Student: Which surface of the target does the binder cover?

Tutor: A mostly helical face, with a neighbouring loop and a little strand, on a MarR-type helix-turn-helix protein from a Marinimicrobia bacterium.

Student: The target sequence is MYITNMQYSEFLFQLFFNLKALYQKNLNIPNISFQQALTLAIIDESGLKMSRLSKMLGIDNSTTTRLIDGLEKKGLVRRRRDDFDSRSLKVFLTNDGEKIYTSIELQLEEISFEIEKQLNKKNREQIVEAGIALNWALSKKLYK

The starting antibody Fv, numbered sequentially along each chain, is VH: DVQLKQSGPGLVQPSQSLSITCTVSGFSFFFLTIHWVRQSPGKGLEWLGVIRSRSTTYYNAAFISRLTISKDNSKSQVFFKMNSLQANDTGIYYCGRKIYKYGIAYWGQGTSVTVSS VL: DIQMTQTTSSLSASLGDRVTISCRASQDIDNNLNWYQQKPDGTVKLLIYYTDILQSGVPSRFSGSGSGTDYSLTISNLEQEDIATYFCQQSKLYPFTFGGGTKLEIK

The two are predicted to dock like this:
């Protein structure tokens, strides 16, 4: 079986869809959509500004507000004015939100472990090295 | 490259507190779980406790009354503090990074602690 | 608490030998068993996790096996650099616990 001469565009898109499908299939939180689970997973312990949340999710401010409205209605998040800038709102997890976060964290770790089990030792080492370089490049494009 | 660097005093007088800082580099602090383990001549390797990514802590019951683990995400630092040290607390104290079902894959260099009589 | 027992505290073997180190848990740990190598200078390194998965950078002469309560570490074709103490550790339930260690020496 050959995997030779794969273009970066093919590689990146195939990797994205495979990861997306795996997370959607295996990240299973009752009454929580996949997008809601991703949103809960990125809210920092010290809170996250609404504008930063939009940027990290890659969606606009109105969509972010609607997502947070839904999560607040479920009692999983709350909004509070920033201690250092009263004009901006930060989003925090509630106690129930923290329980859901813990479940998400464990499920993400399990998915990663199951992927690693499918790889031989040589490939695991090579993928980690390459993955660090790839993540650095992705971060540069996302946050510049 | 992931590294855990430990700092703190190596010589402690009885009844004093031990403080060790574990600085994590080469990795995102997201989902970071740090375990603490010590090795003593009398008891070998002992797991002391863990701090998870959301600052939730679990302690070995033998140490819970005098051990505090905390962290500062902005500095990528985890803090270990143990009070009321006695001679049998002499040993090497390690911080280590463990991910779910993985072992402790990344170890600090260790902090040799001697509790003088 | 789950007790971990390594009944052999030290072993002597020759270069090129095949060595097996045993570890037993006081209850079923569902393959949540890790192996560590501690060199004489105190450096600790993960060798194997989840019973039989080799950690990155570990030579293939190391292997693990077992299930339930009984686990083992095998070193084939023993080399000088393998002089160390080997510890098993369960990670199923807090508090995580270690075996007493097996010191490996080369004749």
């Amino acid at each position: 079986m050959y995997i030779t001469n794969m273009q970066y565009s093919e590689f990146l898109f195939q990797l994205f869809f495979n990861l997306k499908a795996l997370y959607q299939k295996n990240l299973n939180i009752p009454n929580i959509s996949f997008q809601q689970a991703l949103t809960l997973a990125i809210i920092d312990e010290s809170g996250l500004k609404m504008s930063r949340l939009s940027k990290m999710l890659g969606i606009d401010n109105s969509t972010t507000t609607r997502l947070i409205d839904g999560l607040e209605k479920k009692g999983l998040v709350r909004r509070r004015r920033d201690d250092f800038d009263s004009r901006s709102l930060k989003v925090f997890l509630t106690n129930d939100g923290e329980k859901i976060y813990t479940s998400i964290e464990l499920q993400l770790e399990e998915i990663s472990f199951e992927i690693e089990k499918q790889l031989n030792k040589k490939n695991r080492e090579q993928i980690v090295e390459a993955g660090i370089a790839l993540n650095w490049a992705l971060s540069k494009k996302l946050y510049k | 490259d992931v590294q855990l660097k430990q700092s703190g005093p190596g010589l402690v007088q009885p009844s004093q507190s031990l403080s060790i800082t574990c600085t994590v580099s080469g990795f995102s602090f997201f989902f970071l779980t740090i375990h603490w383990v010590r090795q003593s001549p009398g008891k070998g390797l002992e797991w002391l406790g863990v701090i998870r990514s959301r600052s939730t802590t679990y302690y070995n019951a033998a140490f819970i009354s005098r051990l505090t683990i905390s962290k500062d995400n902005s500095k990528s630092q985890v803090f270990f503090k143990m009070n009321s040290l006695q001679a049998n607390d002499t040993g090497i104290y390690y911080c280590g990074r463990k991910i779910y079902k993985y072992g402790i894959a990344y170890w600090g260099q260790g902090t040799s602690v001697t509790v003088s009589s | 608490d789950i007790q971990m027992t390594q009944t052999t505290s030290s072993l002597s073997a020759s270069l090129g030998d095949r060595v097996t180190i045993s570890c037993r848990a006081s209850q079923d740990i569902d393959n949540n068993l890790n192996w560590y190598q501690q060199k004489p200078d105190g450096t600790v390194k993960l060798l194997i996790y989840y019973t039989d998965i080799l950690q990155s950078g570990v030579p293939s002469r190391f292997s693990g096996s077992g299930s339930g309560t009984d686990y083992s570490l095998t070193i084939s074709n023993l080399e000088q650099e393998d002089i160390a103490t080997y510890f098993c550790q369960q990670s199923k339930l807090y508090p995580f616990t270690f075996g007493g260690g097996t010191k490996l020496e080369i004749k």

Tutor: All structures and binding changes here are computed, not measured. The starting design, our first baseline, has no reliable pose, so its contacts are unknown.

Student: One variant has histidine in place of heavy Arg52, tyrosine in place of heavy Lys101 and arginine in place of light Ser56. Is that harmful or helpful to the complex?

Tutor: Harmful, by prediction. Its placement is also uncertain, so contacts cannot explain why.

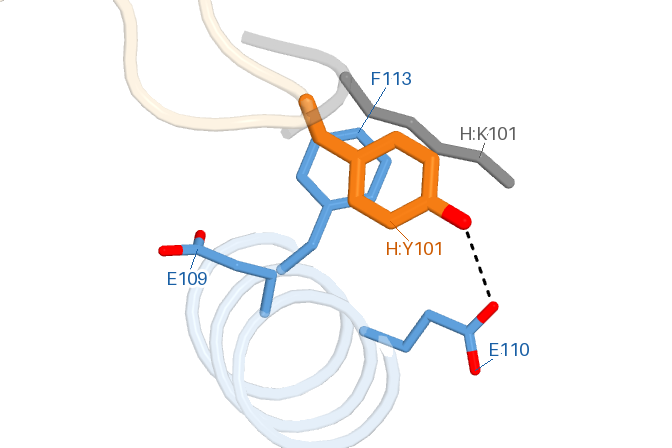
Tyrosine in place of heavy Lys101 near target Glu109, Glu110 and Phe113, with old side chains gray, new ones orange and target residues blue. Only one of the repeated predictions is pictured each time, with dashes for its possible hydrogen bonds; the text goes by what most predictions agree on, which may be fewer bonds.

Student: Is it harmful or helpful to put aspartate in place of heavy Phe31, arginine in place of light Tyr50 and isoleucine in place of light Leu54?

Tutor: Harmful, apparently, in the model. Two aromatic rings give way to charges, but without a dependable pose the cause stays open.

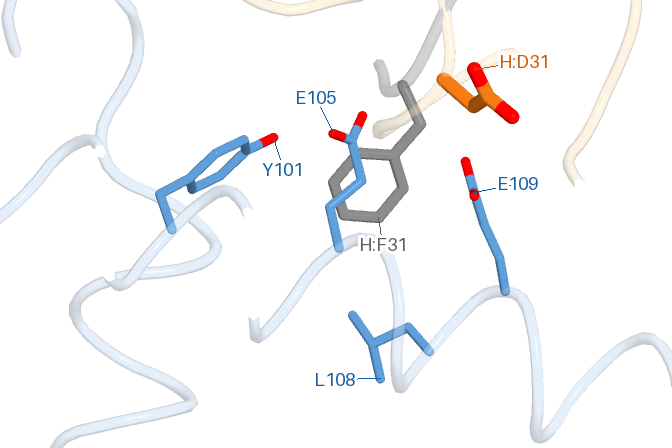
Aspartate in place of heavy Phe31, with target Tyr101, Glu105, Leu108 and Glu109.

Student: How would you classify leucine in place of light Ile53 with glutamate in place of light Leu54, both in CDR-L2: enhancing, neutral or detrimental?

Tutor: Enhancing for predicted affinity, and this becomes the baseline. A credible pose emerges, with light Leu53 against target Phe113 and light Glu54 against target Lys121. Leucine may fit the ring better, and glutamate suits a basic neighbour, but the two arrive together.

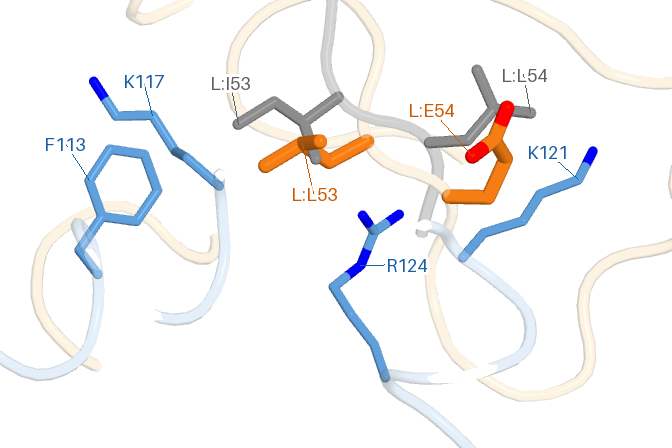
Leucine and glutamate in place of light Ile53 and Leu54, with target Phe113, Lys117, Lys121 and Arg124.

Student: Heavy Arg54, in CDR-H2, forms a salt bridge with target Glu98, hydrogen-bonds to the Ile43 backbone and rests on Glu45, Leu93 and Tyr101. Light Tyr49, in the framework, hydrogen-bonds to target Glu116, and light Tyr50 lies on target Phe113. With lysine, valine and tryptophan in their respective places, how does binding compare?

Tutor: It is predicted to be far worse, with no trustworthy pose. Lysine keeps the charge but lacks arginine's flat, multiply hydrogen-bonding tip, and valine has no hydroxyl. Any of the three could be responsible.

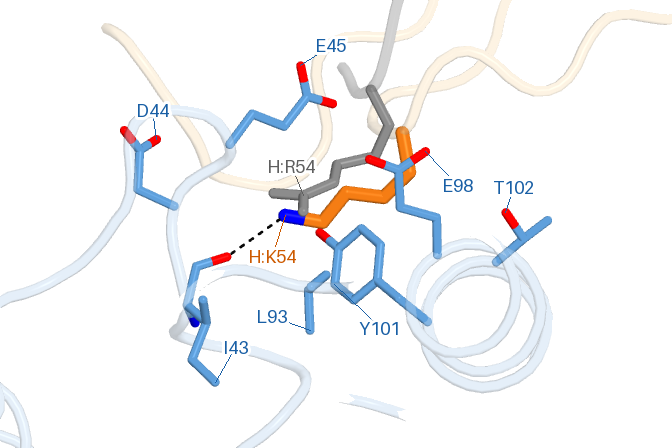
Lysine in place of heavy Arg54, with target Ile43, Glu45, Glu98 and Tyr101.

Student: Heavy Ser55 hydrogen-bonds to target Glu45. Does glutamate in its place, with tryptophan in place of heavy Arg54, strengthen binding?

Tutor: No, predicted binding weakens and the pose becomes uncertain. Removing a positive charge and adding a negative one probably suits this acidic patch poorly.

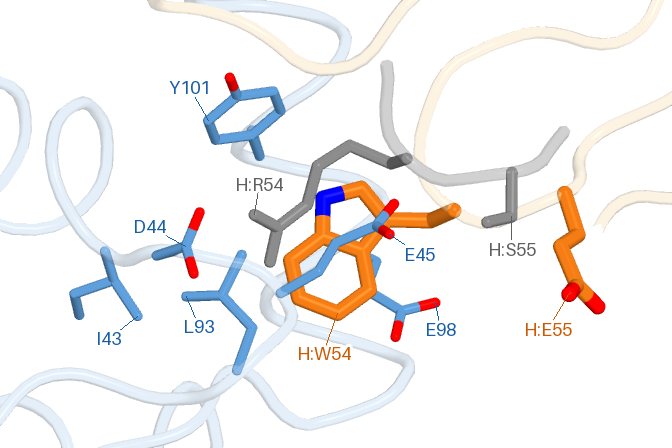
Tryptophan and glutamate in place of heavy Arg54 and Ser55, with target Asp44, Glu45 and Glu98.

Student: Heavy Phe31, in CDR-H1, sits against target Glu105 and Leu108, and heavy Lys101, in CDR-H3, against target Phe113. Do tyrosine and valine in their places, plus methionine in place of heavy Arg54, harm or help the complex?

Tutor: They harm it greatly in the prediction, leaving no clear pose. Methionine cannot make arginine's salt bridge, a plausible cost, though the other substitutions may contribute.

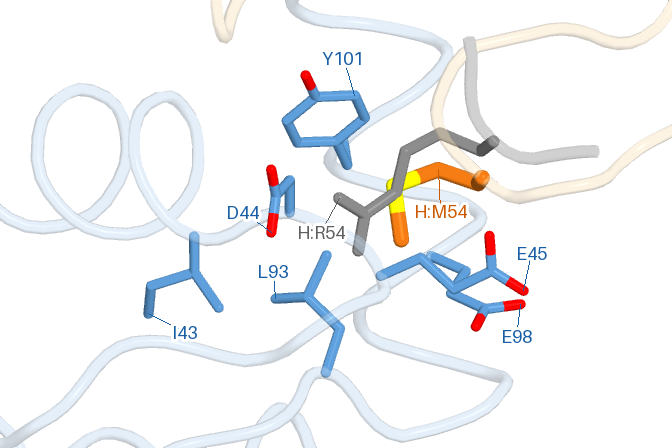
Methionine in place of heavy Arg54, with target Ile43, Glu45, Glu98 and Tyr101.

Student: Heavy Phe30 touches target Ala41 and Ile42. Is leucine in its place, with histidine in place of light Tyr49 and glutamine in place of light Glu54, harmful or helpful?

Tutor: Harmful, the model suggests, and the placement is unreliable. The shorter histidine may not reach target Glu116 as tyrosine does, but its effect is not isolated.

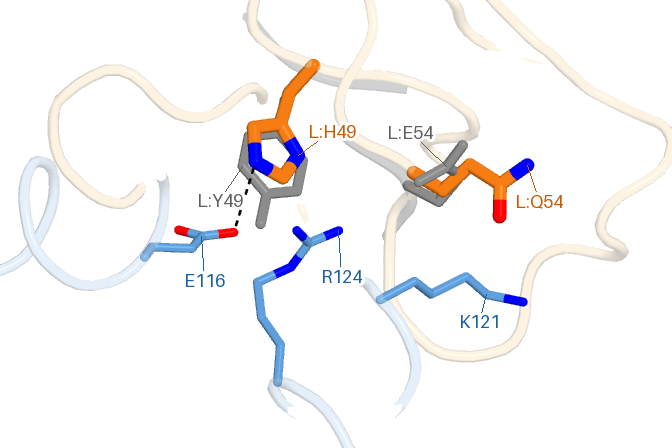
Histidine and glutamine in place of light Tyr49 and Glu54, with target Glu116, Lys121 and Arg124.

Student: Heavy Lys101 and light Tyr50 both contact target Phe113. Are methionine and leucine in their places enhancing, neutral or detrimental?

Tutor: Strongly detrimental to computed affinity, with no settled pose. Hydrophobicity alone seems insufficient here; the ring, the positive charge near target glutamates, or both may matter.

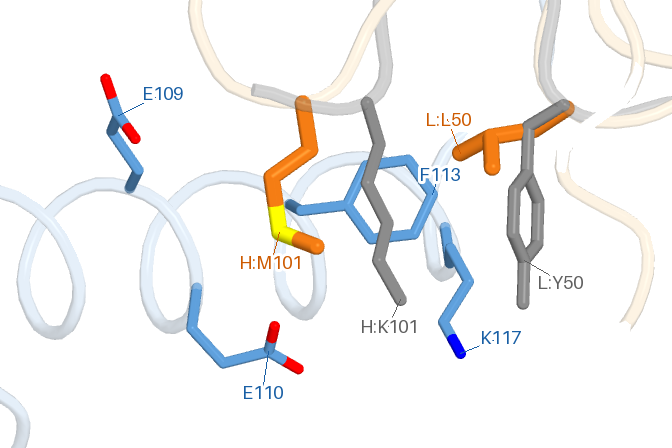
Methionine in place of heavy Lys101 and leucine in place of light Tyr50, overlaid on the earlier pose with target Glu110 and Phe113.

Student: Light Ser56 lies against target Glu125. With phenylalanine in its place and arginine in place of heavy Lys101, how does the binder compare?

Tutor: It is expected to bind comparably, so the baseline stays. Heavy Arg101 still touches target Phe113 and gains a salt bridge to Glu110, while light Phe56 spreads over target Arg124, Glu125 and Val128. However, heavy Phe30 leaves target Ala41 and Ile42, and heavy Tyr100 stops packing against target Glu110. Gains and losses may cancel.

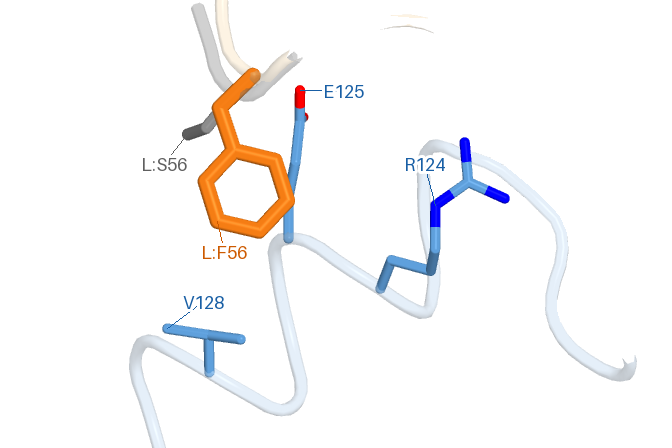
Phenylalanine in place of light Ser56, with target Arg124, Glu125 and Val128.

Student: Heavy Phe29 has no consistent target contact, while light Glu54 meets target Lys121. Do tyrosine and leucine in their places bring stronger binding?

Tutor: No, predicted binding about matches the baseline, which stands. Heavy Tyr29 makes no lasting contact, and light Leu54 only grazes target Arg124. Heavy Lys101 gains a salt bridge to target Glu110, while heavy Phe30 and light Tyr49 lose some packing. Since restoring light Leu54 costs little here, light Leu53 may explain more of the earlier gain.

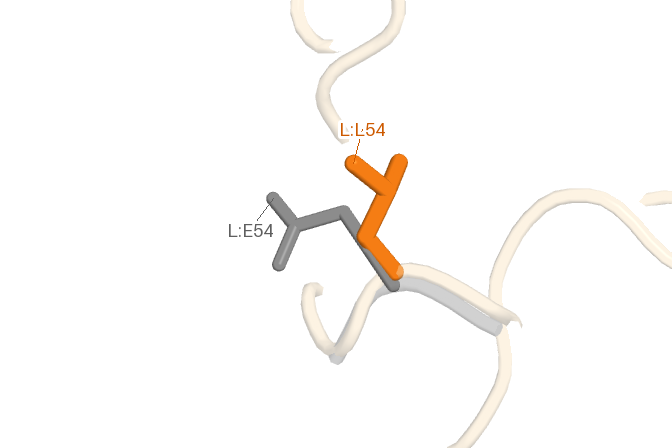
Leucine in place of light Glu54, with the old binder overlaid on the new pose and no target residue near enough to draw.

Student: What about lysine in place of heavy Arg54, the partner of target Glu98, and tryptophan in place of heavy Lys101, beside target Phe113? Harmful or helpful to the complex?

Tutor: Very harmful, as modelled, and no firm pose remains. Every variant replacing heavy Arg54 fares worse, suggesting that its shape matters alongside its charge, although it never changes alone.

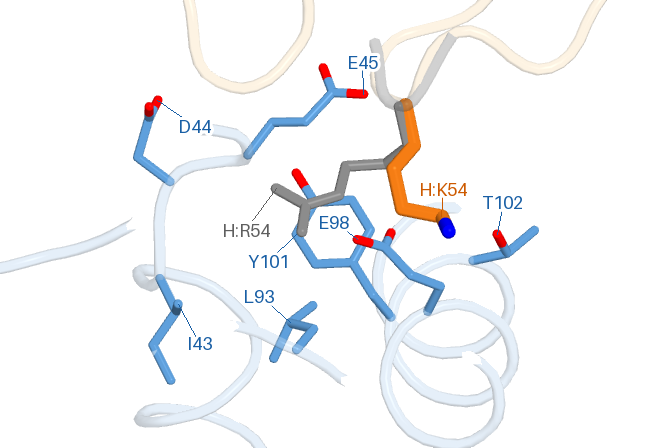
Lysine in place of heavy Arg54, overlaid on the earlier pose with target Ile43, Glu45, Glu98 and Tyr101.

Student: Heavy Tyr102, in CDR-H3, touches target Phe113 and hydrogen-bonds to Glu116. Is tryptophan in its place, with aspartate in place of light Tyr49 and proline in place of light Tyr50, harmful or helpful?

Tutor: Apparently very harmful in the prediction, with the pose in doubt. Two hydroxyls that bond to target Glu116 disappear, aspartate may repel it, and proline may distort CDR-L2.

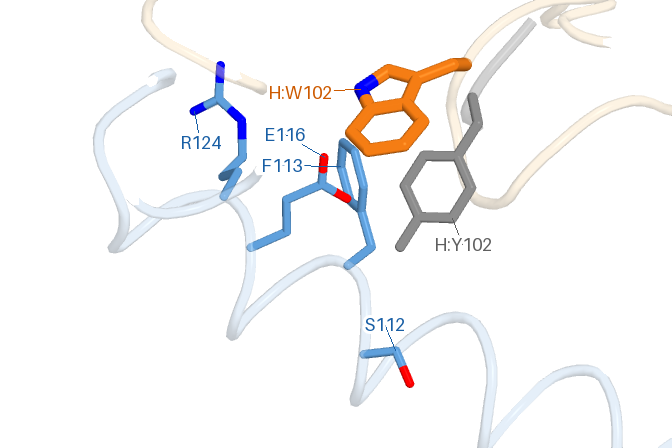
Tryptophan in place of heavy Tyr102, overlaid on the earlier pose with target Phe113, Glu116 and Arg124.

Student: Heavy Phe29, heavy Thr33 and light Asn31 all lack consistent target contacts. Are histidine, glutamine and lysine in their respective places enhancing, neutral or detrimental?

Tutor: Strongly enhancing, by prediction, and this becomes the baseline. Heavy Gln33 just brushes target Glu109, the other two still make no regular contact, and heavy Phe30 loses target Ala41. The contacts do not explain the gain; loop shape or overall charge might.

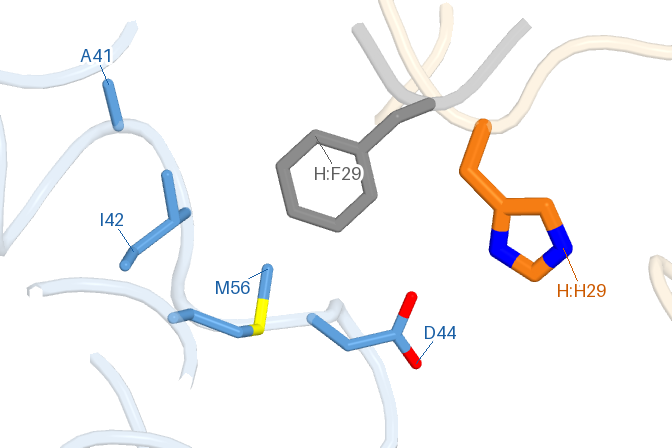
Histidine in place of heavy Phe29, with target Ala41, Ile42, Asp44 and Met56.

Student: Heavy Leu32 grazes target Glu105, and heavy Tyr102 hydrogen-bonds to and rests on target Glu116. With phenylalanine and arginine in their places, how does the binder compare?

Tutor: It is predicted to bind better, and both are kept. Heavy Phe32 still only skims target Glu105, while heavy Arg102 forms a salt bridge with target Glu116. Light Glu54 shifts its salt bridge from target Lys121 to Arg124. The new pairing with Glu116 is the likelier cause, though phenylalanine could contribute.

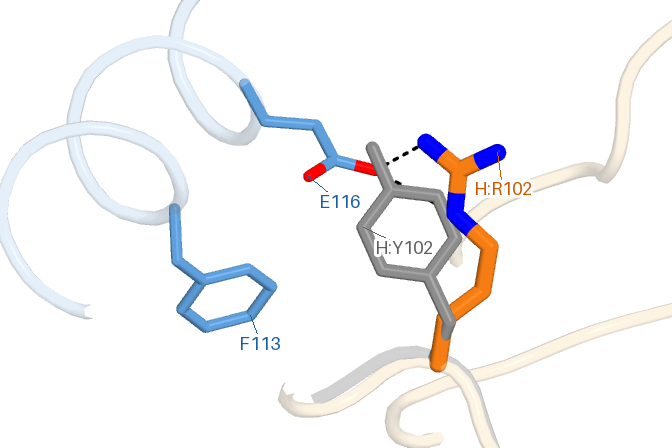
Arginine in place of heavy Tyr102, with target Phe113 and Glu116.

Student: Which design is best overall?

Tutor: That one, predicted to bind far better than the start, with moderate confidence in its interface. It carries heavy His29, Phe32, Gln33 and Arg102, and light Lys31, Leu53 and Glu54.

Its sequence is VH: DVQLKQSGPGLVQPSQSLSITCTVSGFSHFFFQIHWVRQSPGKGLEWLGVIRSRSTTYYNAAFISRLTISKDNSKSQVFFKMNSLQANDTGIYYCGRKIYKRGIAYWGQGTSVTVSS VL: DIQMTQTTSSLSASLGDRVTISCRASQDIDKNLNWYQQKPDGTVKLLIYYTDLEQSGVPSRFSGSGSGTDYSLTISNLEQEDIATYFCQQSKLYPFTFGGGTKLEIK

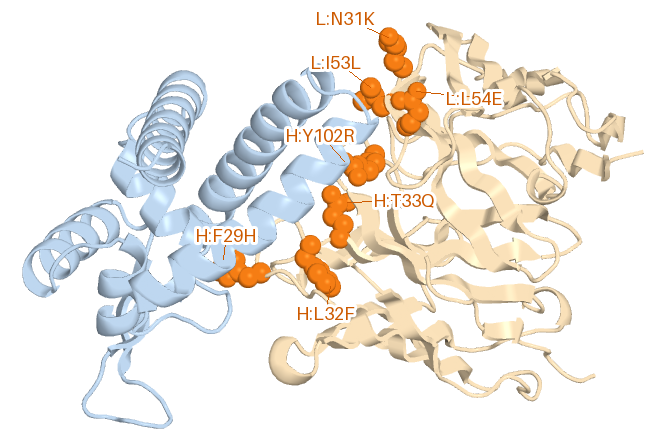
The final complex, target pale blue and binder pale orange, with side chains that differ from the start as orange spheres.

Student: What does this target want from a binder?

Tutor: The predictions favor positive charges and hydrogen-bond donors facing its glutamates: heavy Arg54 at target Glu98, heavy Ser55 and Lys71 at target Glu45, heavy Arg52 at target Glu105 and Glu109, and heavy Arg102 with light Tyr49 at target Glu116.

They also favor rings and long side chains around target Phe113, supplied by heavy Tyr100 and Lys101 and light Tyr50 and Leu53, with heavy Phe31 covering target Leu108. Light positions 54 and 56 seem more tolerant.

Although these lessons come from combined substitutions, the predictions argue against replacing heavy Arg54, even with lysine, giving up light Tyr49 or Tyr50, dropping the positive charge at heavy position 101, or putting acids opposite the target's glutamates.